The starting design was a nanobody modelled against bacterial tRNA-specific adenosine deaminase, with all three CDRs touching the enzyme. All structures and effects on binding described here were predicted by computer, not measured in a laboratory.

Starting design: QVQLVESGGGLVQPGGSLRLSCAASGITFHWYSTGWYRQAPGKQRELVARSFSRGGAEYADSVKGRFTISRDNDKSTVYLQMNSLKPEDTAVYYCNIRVFRKSSHTMDESWGQGTQVTVSS

Target: MRSDFDEKFMRHALSLADKAESLGEIPVGAVLVDSEGNILGEGWNFSITENDPTAHAEIVALRNAAKKVQNYRLLNTTLYVTLEPCTMCAGAILHSRIQRLVFGASDYKTGAVGSRFHFLMIIK

Modelled complex:
């Protein structure tokens, strides 16, 4: 089921967010997945570590995926990210030509609320 | 603005226990992590325990199994249960909070004034 798929990969993105937090970064994680469920790229917030104001989880995941597939157009993929993308990352997402964006609504209470997903279909 | 007030420090014999508390005020967000740090004279401040924003905890190797961090979100209070205390645990203990701000993609950090813990026979 697509919802089971989305839950699985959002939990993966959350584990990357936890990694960012343990390194003193803002706890944002992202993973780009193809239609077959293969992870093409992972990223977590890296801005402080790299002194790079653009090194958000989404940007890192998109760059890693593009390098792996040797193509900057990431057709028929879904990006999972733990935090709603900012304007910069939204622009990068559009340029990457991904099919779906799934992002978390973790700006509320942690723990007892659990993960809640927002999902945006990018239709061309 | 976040303000942190620690309490519960004091003098205790080796093997004893103490429970530190950190009362937080001014928190308007619930997405934050909390930590306890300590600083002995002549040493750098070091992490003792951190409770992560989504749950889970991290401990310094020197305190694993002896110390437990917890928090009560309803009371905006962070606790450090310290058991089997050793003389090397003697330090000023500081409460720390990191607030993650969604809209600005930033992290703000706040510190308490510290509470003295002395472990001596």
């Amino acid at each position: 089921m697509r919802s089971d798929f989305d839950e699985k990969f959002m939990r993966h993105a959350l584990s990357l967010a936890d990694k960012a937090e343990s390194l003193g970064e803002i706890p944002v994680g992202a993973v780009l997945v193809d239609s077959e469920g293969n992870i093409l790229g992972e990223g977590w917030n890296f801005s402080i570590t790299e002194n790079d104001p653009t090194a958000h989880a989404e940007i890192v995941a998109l760059r890693n995926a593009a390098k792996k597939v040797q193509n900057y157009r990431l057709l028929n993929t879904t990006l999972y990210v733990t935090l709603e993308p900012c304007t910069m990352c939204a622009g990068a997402i559009l340029h990457s030509r991904i099919q779906r964006l799934v992002f978390g609504a973790s700006d509320y209470k942690t723990g007892a609320v659990g993960s809640r997903f927002h999902f945006l279909m990018i239709i061309k | 603005q976040v303000q942190l007030v620690e309490s519960g420090g004091g003098l205790v014999q080796p093997g004893g226990s103490l429970r530190l508390s950190c009362a937080a005020s001014g928190i308007t967000f619930h997405w934050y992590s909390t930590g306890w740090y300590r600083q002995a004279p002549g040493k750098q401040r070091e992490l003792v325990a951190r409770s992560f924003s989504r749950g889970g905890a991290e401990y310094a190797d020197s305190v694993k199994g002896r110390f437990t961090i917890s928090r009560d979100n309803d009371k905006s209070t962070v606790y450090l249960q310290m058991n089997s205390l050793k003389p090397e645990d003697t330090a000023v203990y500081y409460c720390n909070i990191r607030v993650f701000r969604k809209s600005s993609h930033t992290m703000d950090e706040s510190w308490g004034q510290g509470t003295q813990v002395t472990v001596s026979s």

Numbering is sequential along each chain and follows no antibody scheme. CDR2 lay along a target helix: binder F52 rested on target E21 and S22, binder S53 hydrogen-bonded to E21, and binder R54 touched target L14 and formed a salt bridge with D18. In CDR3, F100 met target E21 and P27, K102 met target L83, and H105 met target I26. In CDR1, H30 and W31 leaned on target K109 and P27, respectively.

## Mutant 1: S53→R/M107→I

Binder S53 had hydrogen-bonded to target E21, partly through the backbone, while binder M107 only grazed target G24 and I26. The predicted effect of replacing both was negative, and the starting design was kept. The model could not place the mutant reliably. Arginine may have been too bulky for the serine's place against the helix, though the edits were not separated here.

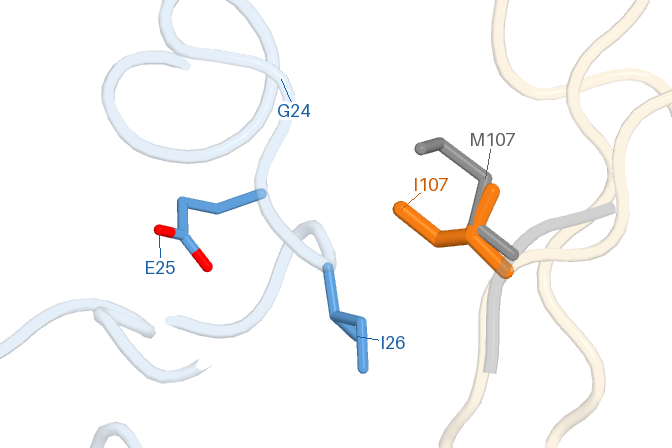
Binder edit M107→I near target G24, E25 and I26, with the old side chain gray, the new one orange and target residues blue. Throughout, dashed lines are the polar contacts of just the one model drawn; the description keeps to bonds found in a majority of the models.

## Mutant 2: W31→G/K102→F

Binder W31 had rested on target P27, and binder K102 on target L83. The calculation strongly favored this mutant, which became the best design so far. G31 made no lasting contact, but F102 lay against target I26, P27, V28 and L83. An aromatic ring probably suited this hydrophobic patch better than a charged lysine, although removing the tryptophan may also have contributed.

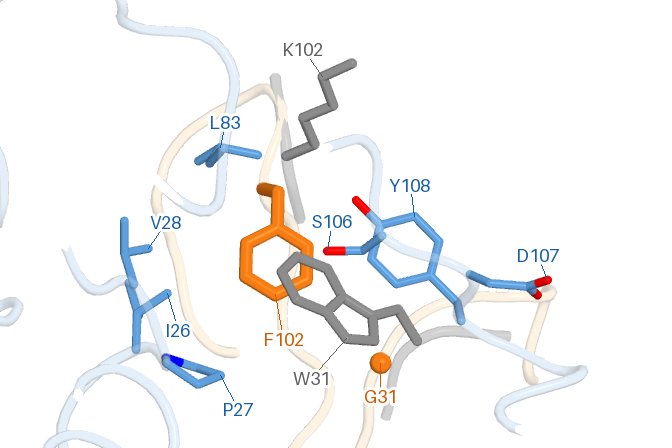
Binder edits K102→F and W31→G, with target residues including I26, P27, V28 and L83.

## Mutant 3: S33→H/F102→D/M107→I

Binder F102 had covered the hydrophobic patch, S33 had brushed target E21, and M107 had skimmed target G24, I26 and I48. By the model, the mutant was less likely to bind, and it was dropped. The nanobody shifted: H33 hydrogen-bonded to target E21, R98 to the backbone of target G24, and D102 to target S106, while I107 met target I26. However, D102 kept only L83 of the patch, and binder F100 left target E21 for L83. The new polar contacts apparently did not repay the lost packing.

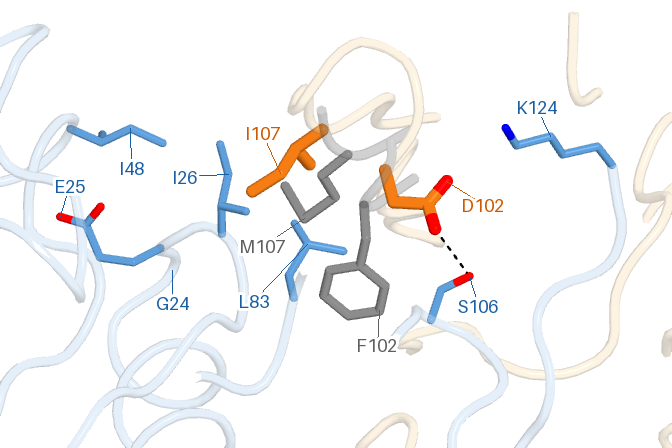
Binder edits F102→D and M107→I, with target residues including I26, I48, L83 and S106.

## Mutant 4: M107→I

Binder M107, in light contact with target G24, I26 and I48, was now edited alone. The predicted effect was positive, making this the best design so far. I107 settled against target E25, I26 and I48, perhaps because a stiffer, branched side chain fitted more snugly than flexible methionine. This suggests that the accompanying edits caused the setbacks in mutants 1 and 3.

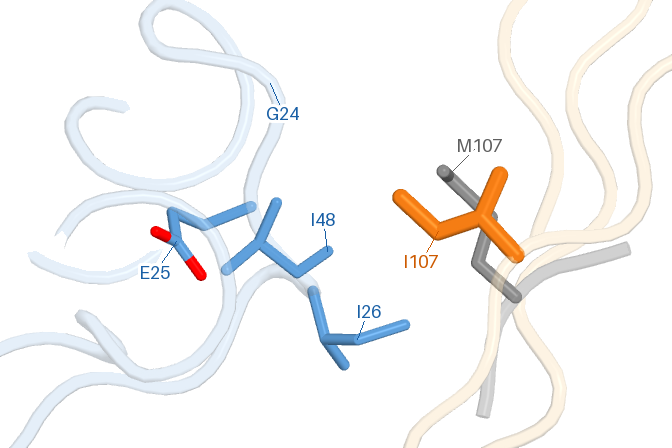
Binder edit M107→I beside target G24, E25, I26 and I48.

## Mutant 5: H30→R/R54→Y/F100→V

In the best design so far, H30 touched target D107 and Y108, R54 engaged target L14 and D18, and F100 covered target E21, I26 and P27. The mutant was strongly disfavored by the calculation and set aside. No dependable binding arrangement emerged. Tyrosine cannot form the salt bridge and valine covers less than phenylalanine, but any of the edits could have been responsible.

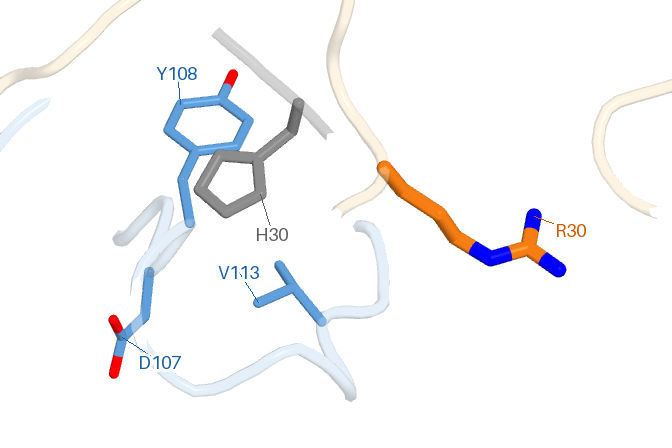
Binder edit H30→R near target D107, Y108 and V113.

## Mutant 6: R54→K

Binder R54 had lain against target L14 while pairing with target D18. With lysine there, the model judged binding far less likely, so arginine stayed. The mutant's placement was uncertain. Positive charge alone was evidently insufficient; the site may need arginine's longer reach and flat guanidinium group, which can engage both oxygens of a carboxylate.

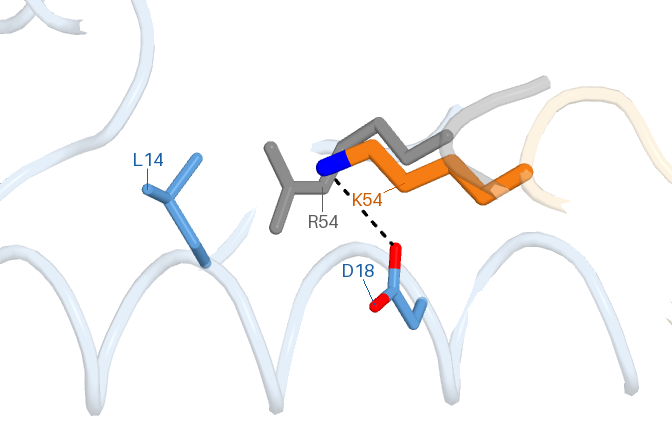
Binder edit R54→K beside target L14 and D18.

## Mutant 7: S33→N/S53→G

Both binder serines had faced target E21, S33 loosely and S53 through hydrogen bonds. The predicted effect was strongly negative, and neither edit was kept. The model found no convincing fit. Glycine removes the hydroxyl and loosens the backbone, so, as in mutant 1, a disturbed hold on E21 is plausible, though N33 may share the blame.

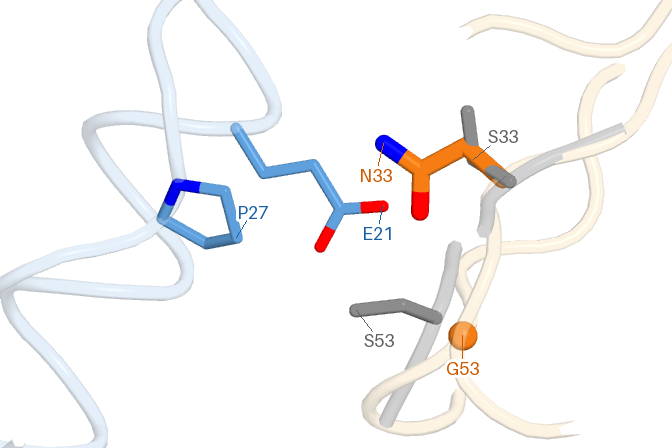
Binder edits S53→G and S33→N, laid onto the earlier design's pose near target E21 and P27.

## Mutant 8: R54→N/I107→N

Binder R54 had contacted target L14 and D18, and binder I107 had sat on target E25, I26 and I48. The calculation heavily disfavored the asparagines, which were discarded. New contacts could not be assigned with confidence. A short, neutral amide would be expected to lose the salt bridge at one site and hydrophobic packing at the other.

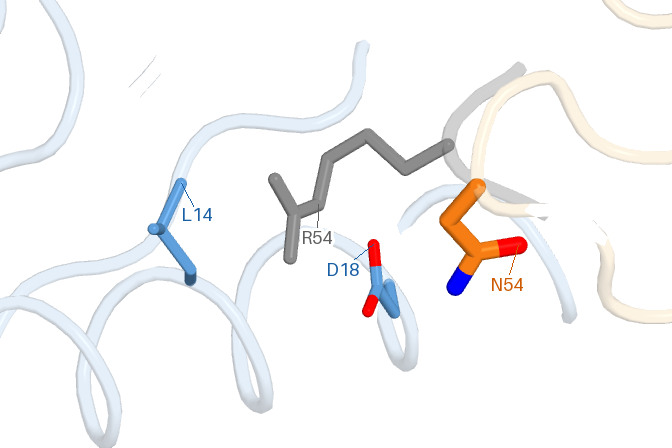
Binder edit R54→N, overlaid on the earlier design's pose beside target L14 and D18.

## Mutant 9: F102→D

Binder F102 had spanned target I26, P27, V28 and L83. This single edit left the nanobody much less likely to bind, by the model, and was rejected. D102 touched only target L83, and binder F100 lost contact with target I26. The likely cost was trading a broad nonpolar ring for a small charged group on a hydrophobic surface.

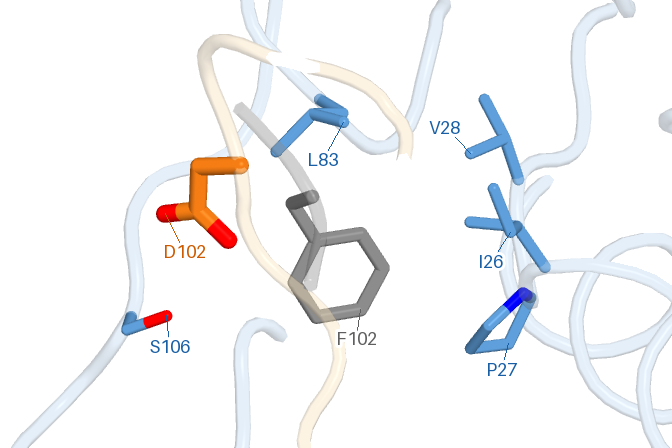
Binder edit F102→D with target I26, P27, V28, L83 and S106.

## Mutant 10: F52→R/F102→L/I107→Y

Binder F52 had rested on target E21 and S22, F102 on the hydrophobic patch, and I107 on target E25, I26 and I48. A large negative effect was predicted, leaving the best design so far unchanged. Without a trustworthy model of the complex, contacts could not explain which edit mattered.

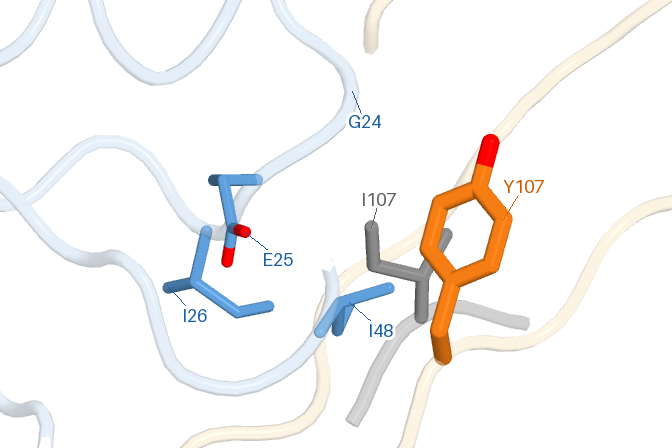
Binder edit I107→Y, placed on the earlier design's pose near target G24, E25, I26 and I48.

## Mutant 11: R54→L/I107→L

Leucine replaced binder R54, the partner of target L14 and D18, and binder I107, the neighbor of target E25, I26 and I48. The pair was strongly disfavored by the calculation and went no further. Its orientation on the target was unresolved. Leucine is hydrophobic but cannot pair with D18, which may explain the result without any harm from L107.

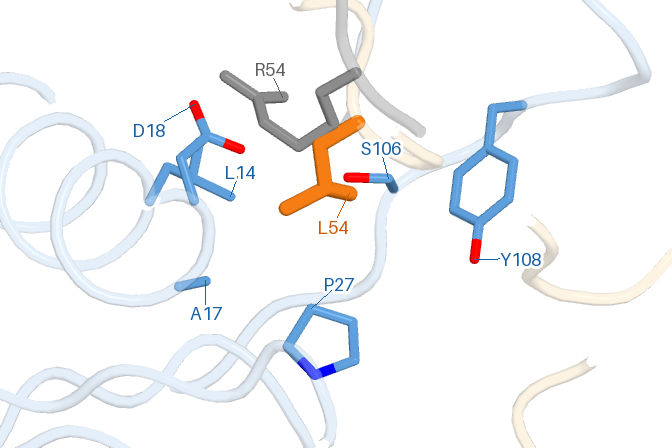
Binder edit R54→L, with target residues including L14, A17 and D18.

## Mutant 12: S33→R/R98→S/I107→P

Binder S33 and R98 had only brushed target E21 and G24, respectively, while binder I107 lay against target E25, I26 and I48. Binding became far less likely in the model, and the edits were dropped. No reliable complex was predicted. Proline may have distorted CDR3, or R33 may have crowded the contacts around target E21.

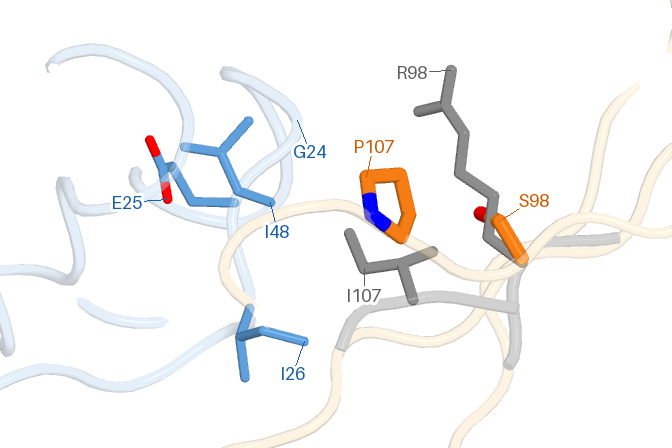
Binder edits I107→P and R98→S, laid onto the earlier design's pose beside target G24, E25, I26 and I48.

## Mutant 13: F52→Q/R98→M/F102→S

Binder F52 had covered target E21 and S22, R98 had grazed target G24, and F102 had occupied the hydrophobic patch. The predicted effect was sharply negative, so nothing was carried forward. The binding geometry was uncertain, but exchanging both aromatic rings for polar side chains probably removed useful packing.

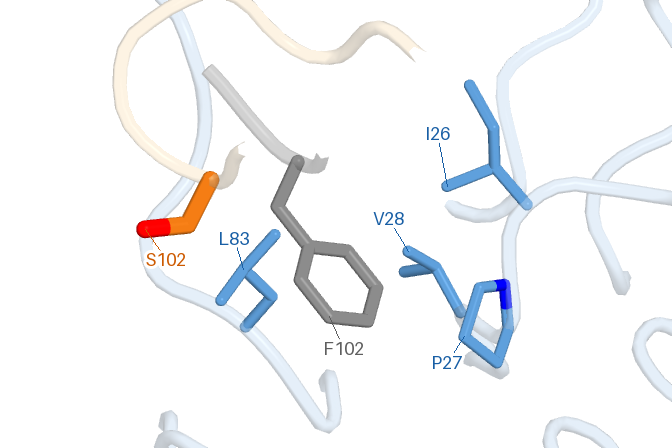
Binder edit F102→S with target I26, P27, V28 and L83.

## Mutant 14: S33→P/F100→L/F102→L

Binder S33 had lightly touched target E21, while binder F100 and F102 shared target I26 and P27 and reached E21 and V28/L83, respectively. The calculation strongly disfavored this combination, and the best design so far stood. The model gave no clear placement. Leucines may not reproduce the rings' flat surfaces, though proline could also have disrupted CDR1.

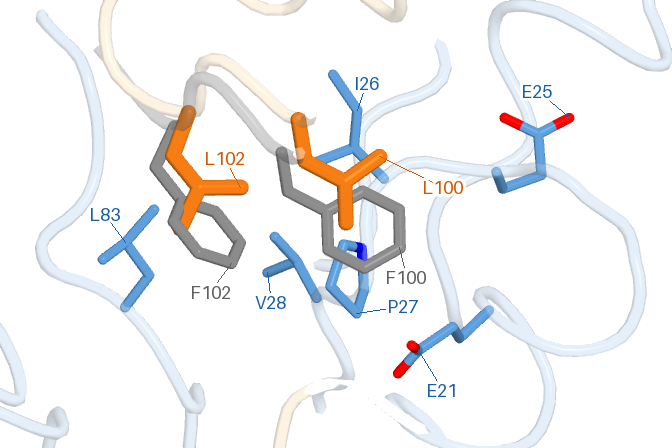
Binder edits F102→L and F100→L, with target residues including E21, I26, P27, V28 and L83.

## Mutant 15: T28→S/F100→Y/H105→R

Binder T28 had no persistent target contact, F100 lay on target E21, I26 and P27, and H105 by now rested on target H56. The mutant was more likely to bind, by the model, and became the best design so far.

Y100 kept the ring's contacts and added a hydrogen bond to target E21. R105 lay against target I26, H56 and L83, hydrogen-bonded to H56 and formed a salt bridge with target E58. Binder S28 made no steady contact, and I107 lost target I48. The gain probably came from adding polar bonds while preserving most of the packing, but no edit was tested alone.

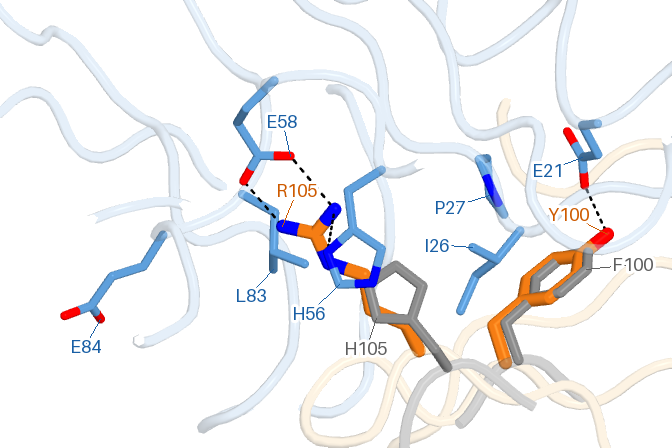
Binder edits H105→R and F100→Y, with target residues including E21, I26, H56, E58 and L83.

## The resulting design

Mutant 15 was the best overall, carrying T28→S/W31→G/F100→Y/K102→F/H105→R/M107→I. The calculation favored it far above the start, with moderate confidence in its interface.

Final sequence: QVQLVESGGGLVQPGGSLRLSCAASGISFHGYSTGWYRQAPGKQRELVARSFSRGGAEYADSVKGRFTISRDNDKSTVYLQMNSLKPEDTAVYYCNIRVYRFSSRTIDESWGQGTQVTVSS

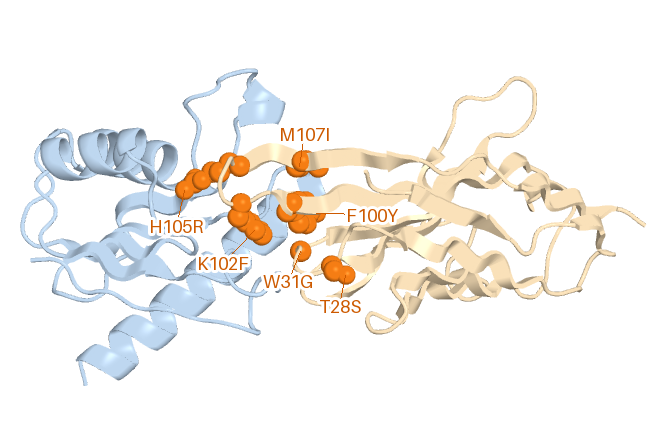
The whole final complex, with the target pale blue, the binder pale orange and side chains that differ from the start as orange spheres.

## What the predictions favor

Along the target helix, the predictions favor arginine at binder position 54, facing target L14 and D18; even lysine was a poor substitute. They also support keeping binder F52 and a small hydrogen-bonding S53 against target E21, although these were only edited in combinations.

In CDR3, they favor phenylalanine at 102 on the target's I26, P27, V28 and L83 patch, and isoleucine at 107 beside target E25 and I26. Tyrosine at 100, bonding to target E21, and arginine at 105, reaching target H56 and E58, were favored together.

The clearest things to avoid are replacing binder R54 and putting aspartate at 102. Mutants with smaller side chains at 100 or 102, or any replacement of binder S33, were also disfavored, though usually alongside other edits. Overall, the predictions favor new polar bonds where the hydrophobic packing stays in place.